Scientist: What about that glutamate on the target's loop, next to an aspartate and beside a stretch of valines and isoleucines? The protein is a DUF2190 family member from Paenibacillaceae, or possibly one domain of it.

The target sequence is MARFVRSDGGYNQPTTVGIPVAASQTINVGDIIQITAASGLASAAIASSTTVVGVAQNAITTGASPTAQDIVYIIPAEDNVFRVAYSGTTKTSIAQADLYGTLFNLANKTTVNLDNTTGGMCQIVGYNNAQQTADVVFAVAKKV

The starting nanobody is EVQLVESGGGLVQAGGSLRLSCVASGIILSEYYLAWYRQPPGNERDWVATIIARQKVYADSVKGRFTVSRDNAKNTLYLQMNSLEPEDTATYYCWDQEHRIWGQGTLVTVSS

Computed backbone of the complex, before any changes:
Amino acid sequence: MARFVRSDGGYNQPTTVGIPVAASQTINVGDIIQITAASGLASAAIASSTTVVGVAQNAITTGASPTAQDIVYIIPAEDNVFRVAYSGTTKTSIAQADLYGTLFNLANKTTVNLDNTTGGMCQIVGYNNAQQTADVVFAVAKKV
Amino acid sequence: EVQLVESGGGLVQAGGSLRLSCVASGIILSEYYLAWYRQPPGNERDWVATIIARQKVYADSVKGRFTVSRDNAKNTLYLQMNSLEPEDTATYYCWDQEHRIWGQGTLVTVSS
């Protein structure tokens, strides 16, 4: 699961924001959350996600017809650092040279893929190879 | 009385620009999720843009051309629309998720 590490400017309890959830979602605490381009609603992130908005703080399951009350509360991606598991078969660990450089894609809603850098969105700012975790900043969508 | 009122629509030539405003009264606009939607004539309402705190997210069809923003002091949500195309012709609505209210809409017509 993805976990909050710190906010820009020190340790405080992070602010959460509520976002309506798309149909047919199963979201768990610590899931990375995206906005779907077709609807503007929250869904669990996938490997091809390009619009990460934060990390879920509640679990929620939606059926085919969600309502405005079907809300996930997230810690926003902007200004926050998260601890995330990583995976990779070619690149199996993080090195100092990876910090503040290469952007990596997700493998899934809870994991960074070290083997995938095409259009990546996770910037590594810390790591623990014994636990196979990275501390990441998500590249949030630019204005435009 | 609680309402959202959109304004700034009108007739514009392709390639032109418009700035839409959505002014809230009776409530303070949500800090969590504010959105613009549009309904082309004879079609369903489509999502255009969302602002979540300070993060801005756009439908693929408007990326690079439209910008959403808000001014909390004026209790107003904005949509700056540049490089308008005839396919952008629609009635534009704002949505406040926290209060679950829609505005009445403002018509944008883009002529070729």
């Amino acid at each position: 699961m993805a976990r909050f590490v710190r906010s820009d400017g020190g340790y405080n309890q992070p602010t959460t924001v509520g976002i309506p959830v798309a149909a047919s979602q199963t979201i768990n605490v610590g899931d990375i959350i995206q906005i779907t381009a077709a609807s503007g609603l929250a869904s669990a992130a996938i490997a091809s996600s390009t619009t990460v908005v934060g990390v879920a703080q509640n679990a929620i399951t939606t059926g085919a017809s969600p309502t405005a009350q079907d809300i996930v509360y997230i810690i926003p991606a902007e200004d926050n650092v998260f601890r995330v598991a990583y995976s990779g078969t070619t690149k199996t660990s993080i090195a100092q040279a990876d910090l503040y450089g290469t952007l990596f894609n997700l493998a899934n809603k809870t994991t960074v893929n070290l083997d995938n850098t095409t259009g990546g969105m996770c910037q590594i700012v810390g790591y623990n190879n014994a636990q196979q975790t990275a501390d990441v900043v998500f590249a949030v969508a630019k204005k435009v | 009385e609680v309402q959202l009122v959109e304004s700034g629509g009108g007739l514009v030539q392709a390639g032109g620009s418009l700035r839409l405003s959505c002014v809230a009264s009776g409530i303070i606009l949500s800090e969590y999720y504010l959105a613009w939607y549009r309904q082309p004539p004879g079609n369903e309402r489509d999502w255009v843009a969302t602002i979540i705190a300070r993060q801005k997210v756009y439908a693929d069809s408007v990326k690079g051309r439209f910008t959403v923003s808000r001014d909390n002091a004026k209790n107003t949500l904005y949509l700056q629309m540049n490089s308008l195309e005839p396919e952008d012709t629609a009635t534009y609505y704002c949505w406040d998720q926290e209060h679950r209210i829609w505005g009445q809409g403002t018509l944008v017509t883009v002529s070729s």

Colleague: That is Glu78, numbering each chain sequentially rather than by an antibody scheme. Every structure and outcome here is computed, with no binder made or assayed. Glu78 and Asp79 pair with the binder's Arg54 in CDR2, while the binder's framework Trp47 lies over the target's Ile35, Ala37, Ser39 and Gly40.

Scientist: Taking that design as the parent, what happens with I52P in CDR2 and R100L in CDR3?

Colleague: Computed binding drops sharply, and the mutant has no reliable placement. In the parent, Ile52 nestles among the target's Ile19, Ile35 and Val53, and Arg100 rests against its Gln69. Proline may fill that hydrophobic patch poorly or distort the backbone, though either mutation could be responsible.

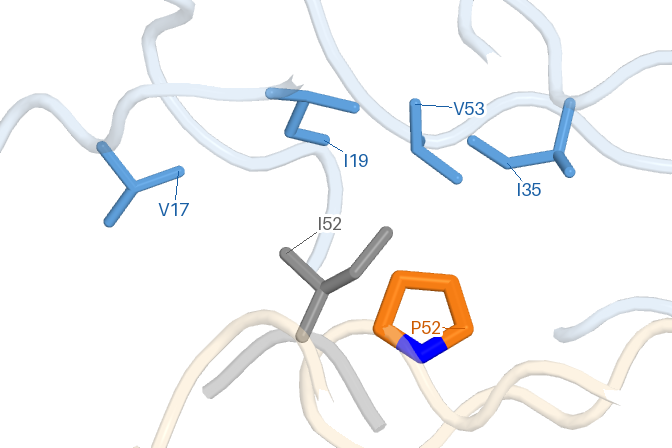
I52P near the target's Ile19, Ile35 and Val53, with the old side chain gray, the new one orange and target residues blue. These views use one predicted model apiece and draw its polar contacts as dashes; the text follows the consensus of the predictions, so the two can differ.

Scientist: What about Q97E with R100K, both in CDR3?

Colleague: Computed binding is essentially unchanged, so the parent stays. Glu97 keeps the glutamine's contact with the target's Pro20 but loses its hydrogen bond to the Ala68 backbone. Lys100 only grazes the target's Ala68 and Ile71. Apparently neither original contact is essential here.

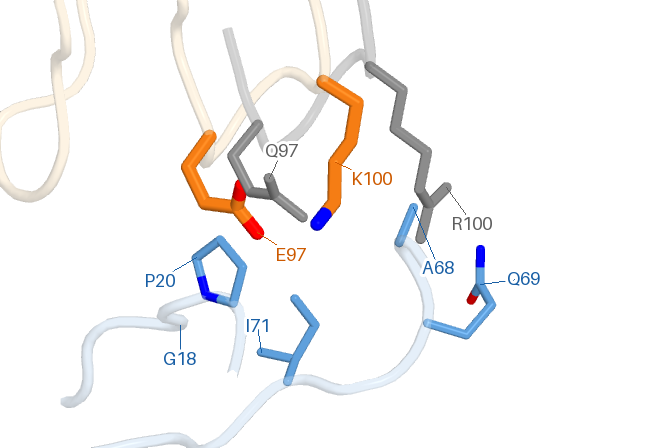
Q97E and R100K near the target's Pro20, Ala68, Gln69 and Ile71.

Scientist: And Y33F in CDR1 with V57A in CDR2?

Colleague: The calculation strongly disfavors them and settles on no clear arrangement. The parent's Tyr33 lies against the target's Ile19 and Pro20 and hydrogen-bonds to its Gly40 backbone, while Val57 meets its Ile35 and Thr51. The mutant gives up both a hydroxyl and some hydrophobic bulk, and this pair cannot separate the two losses.

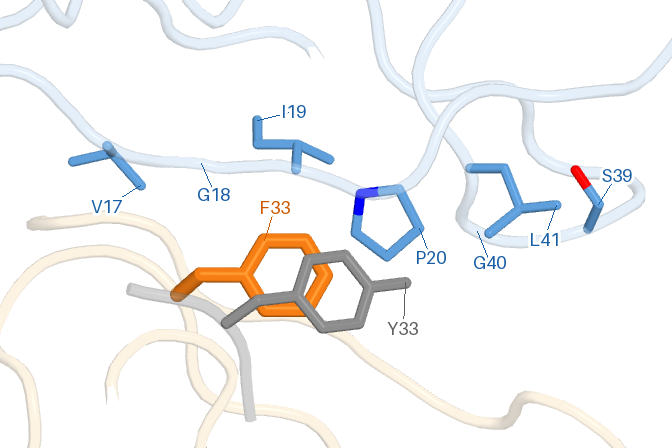
Y33F near the target's Ile19, Pro20 and Gly40.

Scientist: Suppose the mutations are Y33R and Q55L?

Colleague: They are predicted to destabilize the complex severely, leaving its geometry uncertain. Arg33 would bring a charge to the nonpolar surface of the target's Ile19 and Pro20. In CDR2, Gln55 touches the target's Val53 and Val140 and hydrogen-bonds to its Val52 backbone, a bond leucine's side chain cannot make.

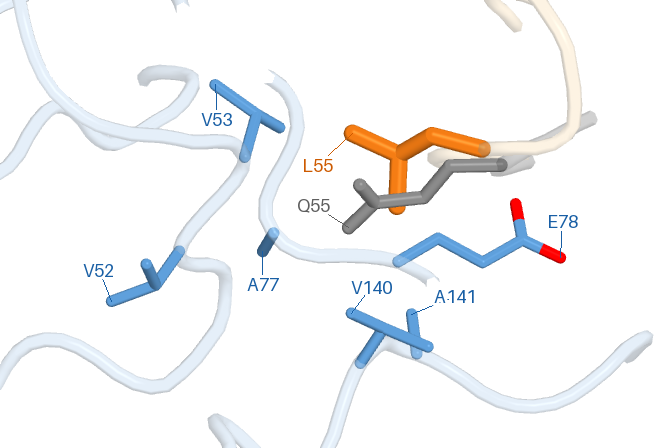
Q55L laid onto the parent's pose, near the target's Val52, Val53 and Val140.

Scientist: How do R54Y and Q55N fare?

Colleague: The modelled interaction gets much weaker, with no trustworthy docking. Tyrosine cannot reproduce Arg54's salt bridges to the target's Glu78 and Asp79. Asparagine keeps the amide but is one carbon shorter than glutamine, so it may fall short of the target's Val52 and the neighboring nonpolar surface.

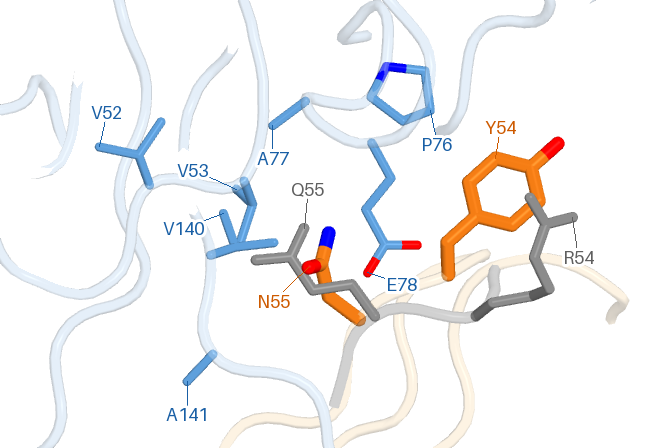
R54Y and Q55N near the target's Val52, Val53, Glu78 and Val140.

Scientist: What comes of Y32W in CDR1 and Y58H in CDR2?

Colleague: The calculation has no real preference, and the parent is kept. Trp32 leans on the target's Val17 just as tyrosine does, so the larger ring finds no new partner. Neither residue at binder position 58 makes a lasting contact.

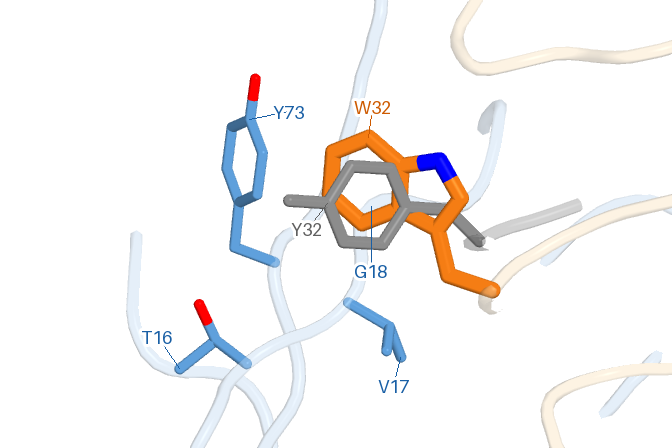
Y32W beside the target's Val17.

Scientist: And R54F together with R100V?

Colleague: Computed binding holds about level, so neither is adopted. Phe54 loses the salt bridges but lies against the target's Glu78 and Lys143, whose side-chain methylenes can support a ring. Val100 makes no persistent contact. The charge at binder position 54 therefore looks replaceable, which casts some suspicion on Asn55 in the R54Y mutant.

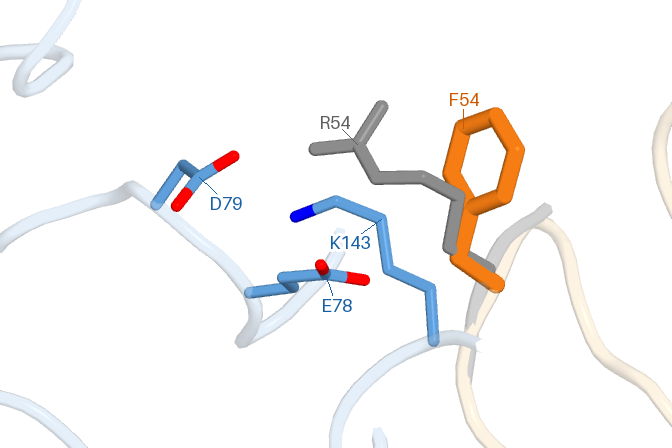
R54F near the target's Glu78, Asp79 and Lys143.

Scientist: What do two tyrosines do, I52Y and Q97Y?

Colleague: Computed binding goes far down, and the mutant cannot be placed with confidence. A large ring with a polar tip may not fit where Ile52 meets the target's Ile19, Ile35 and Val53. The glutamine beside the target's Pro20 is replaced too, so the blame is unassigned.

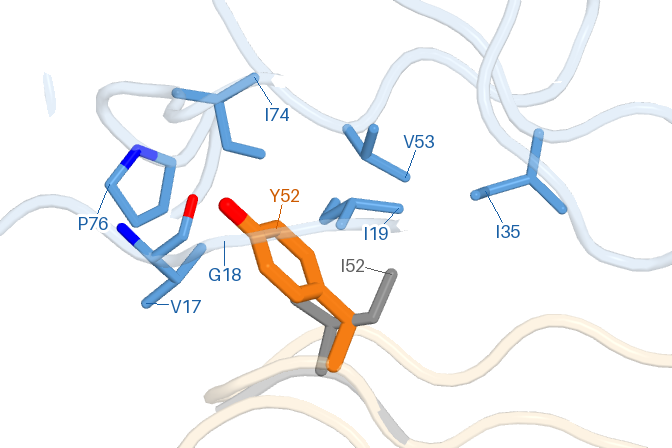
I52Y laid onto the parent's pose, near the target's Ile19, Ile35 and Val53.

Scientist: What if Q97Y is paired with Y33F?

Colleague: The modelled interaction gets much stronger, and this mutant becomes the parent. Tyr97 keeps the contact with the target's Pro20 and the hydrogen bond to its Ala68 backbone, and also reaches its Ile71. Phe33 stays against the target's Ile19 and Pro20 without the Gly40 bond. Elsewhere, the binder's Tyr37 bonds to the target's Ser39 backbone, its Lys63 bonds to Thr50, and its Trp95 meets Leu41, although Trp47 leaves Ser39. Broader coverage may explain the gain. Since both mutations are accepted here, I52Y and V57A become the likelier causes of their mutants' losses.

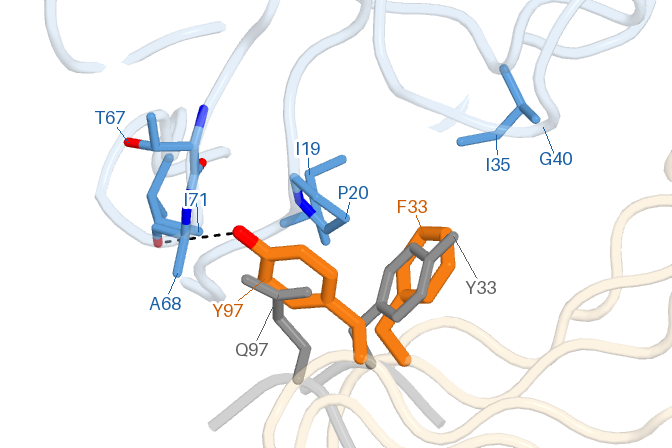
Y33F and Q97Y near the target's Ile19, Pro20, Ala68 and Ile71.

Scientist: From this parent, what about F33V and R54A?

Colleague: That pair is heavily disfavored by the calculation. The binder shifts, and Val33 touches the target's Val17 instead of Ile19 and Pro20. Ala54 has only a backbone hydrogen bond to the target's Glu78 in place of the salt bridges. Tyr97 trades the target's Ala68 and Ile71 for Ile19 and Gly40, and Trp95 loses Leu41. Shrinking two side chains at once may leave too little to hold the original orientation.

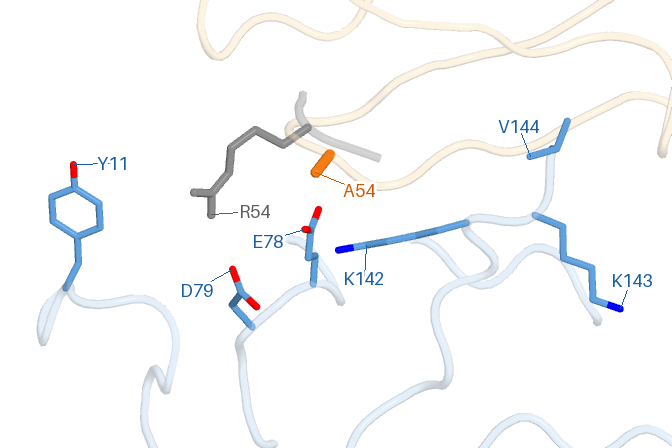
R54A near the target's Glu78, Asp79 and Lys143.

Scientist: And Y58G with Y97D?

Colleague: Computed binding goes down. Binder position 58 just brushes the target's Thr51 either way. The short, charged Asp97 still touches the target's Pro20 but loses Ile71 and the Ala68 bond, and Trp95 again leaves Leu41. That points toward Y97D, though glycine could also loosen CDR2.

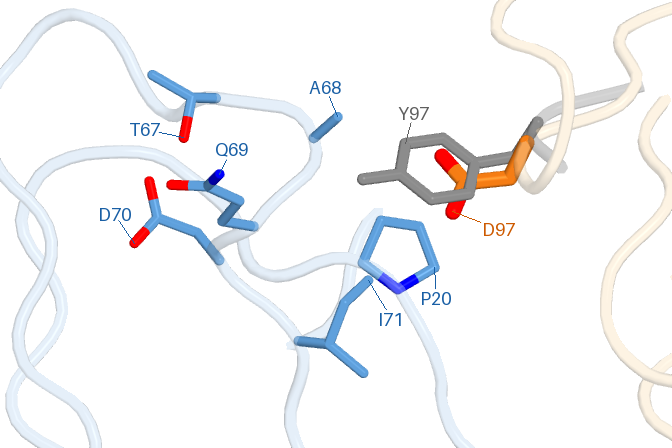
Y97D near the target's Pro20, Ala68 and Ile71.

Scientist: How does the calculation treat V57S and Y97F?

Colleague: It disfavors them strongly and finds no dependable binding mode. Serine puts a small polar group where Val57 meets the target's Ile35 and Thr51. Phe97 keeps the ring but has no hydroxyl to offer the target's Ala68 backbone. Either could matter, though this echoes the loss with V57A.

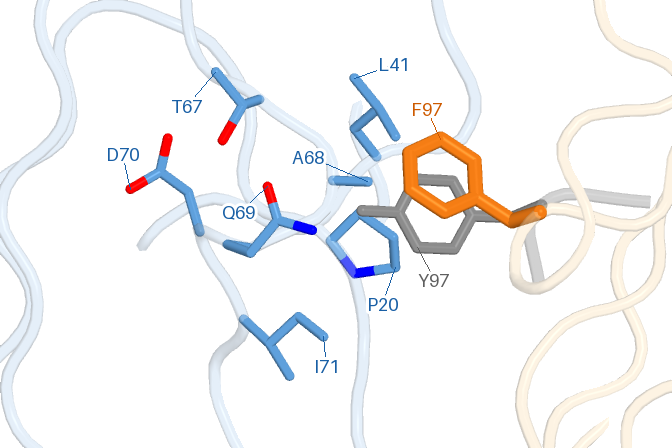
Y97F near the target's Pro20, Ala68 and Ile71.

Scientist: What about the reversion F33Y, along with Y58I?

Colleague: The modelled interaction is about as strong as before, and the parent stands. Tyr33 regains its bond to the target's Gly40 backbone, Ile58 has no stable partner, and the binder's Lys63 loses its bond to Thr50. Either ring seems acceptable at position 33 here, which suggests, without isolating it, that Tyr97 supplies much of the earlier gain.

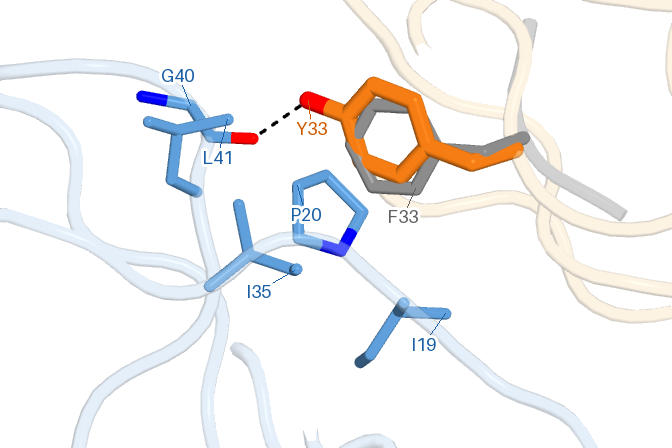
F33Y near the target's Ile19, Pro20 and Gly40.

Scientist: What happens with A53R and Q55I in CDR2?

Colleague: They are predicted to stabilize the complex, and both are carried forward. The binder's Ala53 scarcely reaches the target's Val17, whereas Arg53 lies along Val17 and Pro76 and hydrogen-bonds to Thr15. Ile55 gives up the bond to the target's Val52 but contacts Val53, Pro76, Ala77, Glu78 and Val140, with a backbone hydrogen bond to Glu78. Phe33 also gains the target's Ile35 and Val57 gains its Val53, while Tyr97 loses Ile71. Both new side chains cover more nonpolar surface, so they may share the credit.

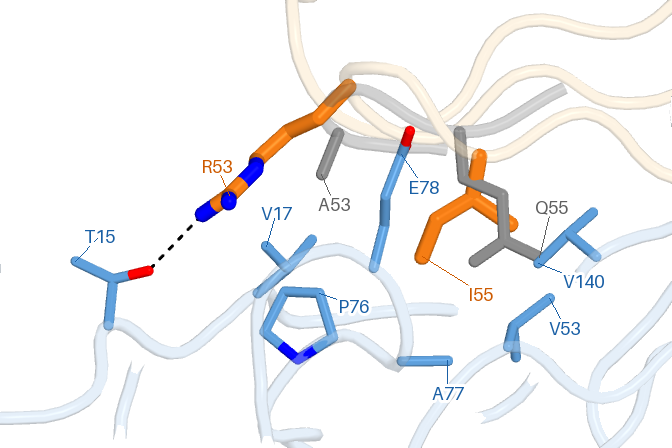
Q55I and A53R near the target's Thr15, Val17, Val53, Pro76, Glu78 and Val140.

Scientist: Keeping Arg53, what do F33Y and I55Q do?

Colleague: Computed binding falls steeply. Gln55 recovers the bond to the target's Val52 but keeps only Val53 among isoleucine's partners. Tyr33 regains the target's Gly40 and loses Ile35, and the binder's bonds to Thr15 and Thr50 disappear. A few contacts return elsewhere, including Tyr97's with Ile71. Given the earlier tolerance of F33Y, losing Ile55 is the likelier cause, and Arg53 may depend on it.

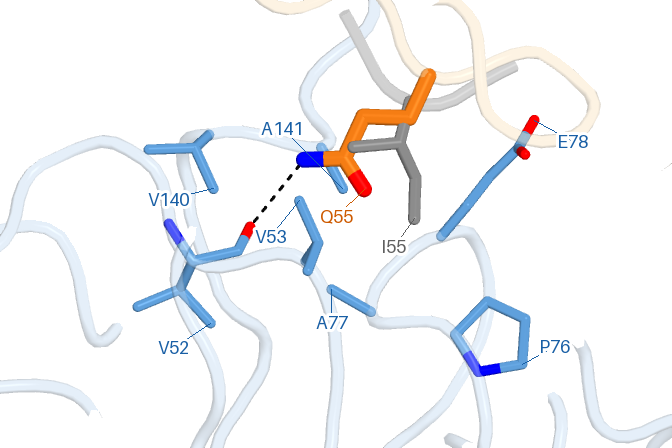
I55Q near the target's Val52, Val53, Pro76 and Glu78.

Scientist: And F33V with I55L?

Colleague: Computed binding hardly moves, so the parent remains. Leu55 touches only the target's Val53 and Val140, and Val33 swaps Ile19, Pro20 and Ile35 for Val17. Trp95 loses the target's Leu41, but Tyr97 gains a bond to its Gly40 backbone and Arg100 reaches Pro20. These may compensate, though the contacts don't fully explain the tie. Neither Val33 nor Leu55 is necessarily harmful, which shifts suspicion in their earlier mutants toward R54A and Y33R, although the parents differ.

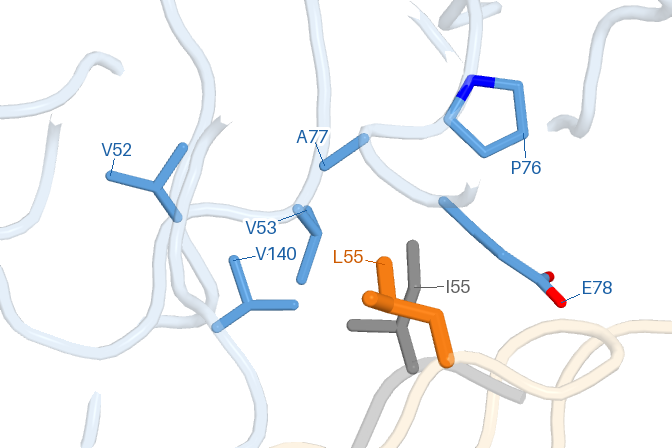
I55L near the target's Val53, Pro76 and Val140.

Scientist: Which design is best overall?

Colleague: The one carrying Y33F, A53R, Q55I and Q97Y. Its computed binding is far above the starting design's, and its interface is predicted with confidence.

Its sequence is EVQLVESGGGLVQAGGSLRLSCVASGIILSEYFLAWYRQPPGNERDWVATIIRRIKVYADSVKGRFTVSRDNAKNTLYLQMNSLEPEDTATYYCWDYEHRIWGQGTLVTVSS

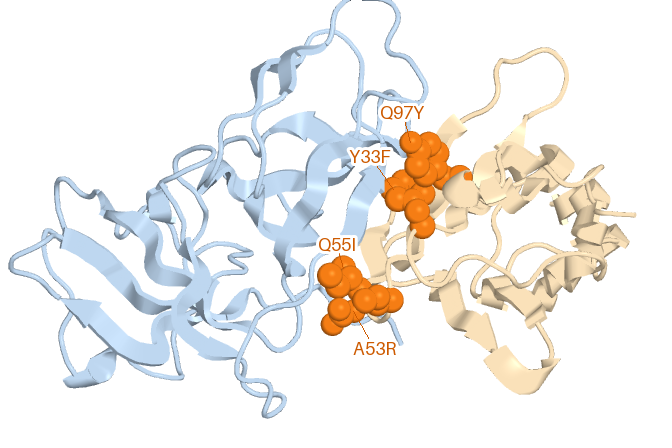
The final complex, with the target pale blue, the binder pale orange and side chains that differ from the start as orange spheres.

Scientist: So what does this target want from a binder?

Colleague: The predictions favor nonpolar coverage of the target's Ile19, Ile35 and Val53, with hydrogen bonds around the edges. On the binder, that means keeping Ile52 and Val57, with isoleucine or perhaps leucine at 55 toward the target's Val140, and Arg53 reaching its Thr15. Position 54 seems to need a substantial side chain against the target's Glu78, such as arginine or phenylalanine. Tyrosine suits position 97, where it meets the target's Pro20 and Ala68. An aromatic ring suits position 33, although valine can be accommodated, and positions 32, 58 and 100 look more permissive.

With the caution that every mutation comes paired with another, the predictions argue against proline or tyrosine at 52, small residues at 54 or 57, arginine at 33, aspartate at 97, and an amide at 55 once Arg53 is present.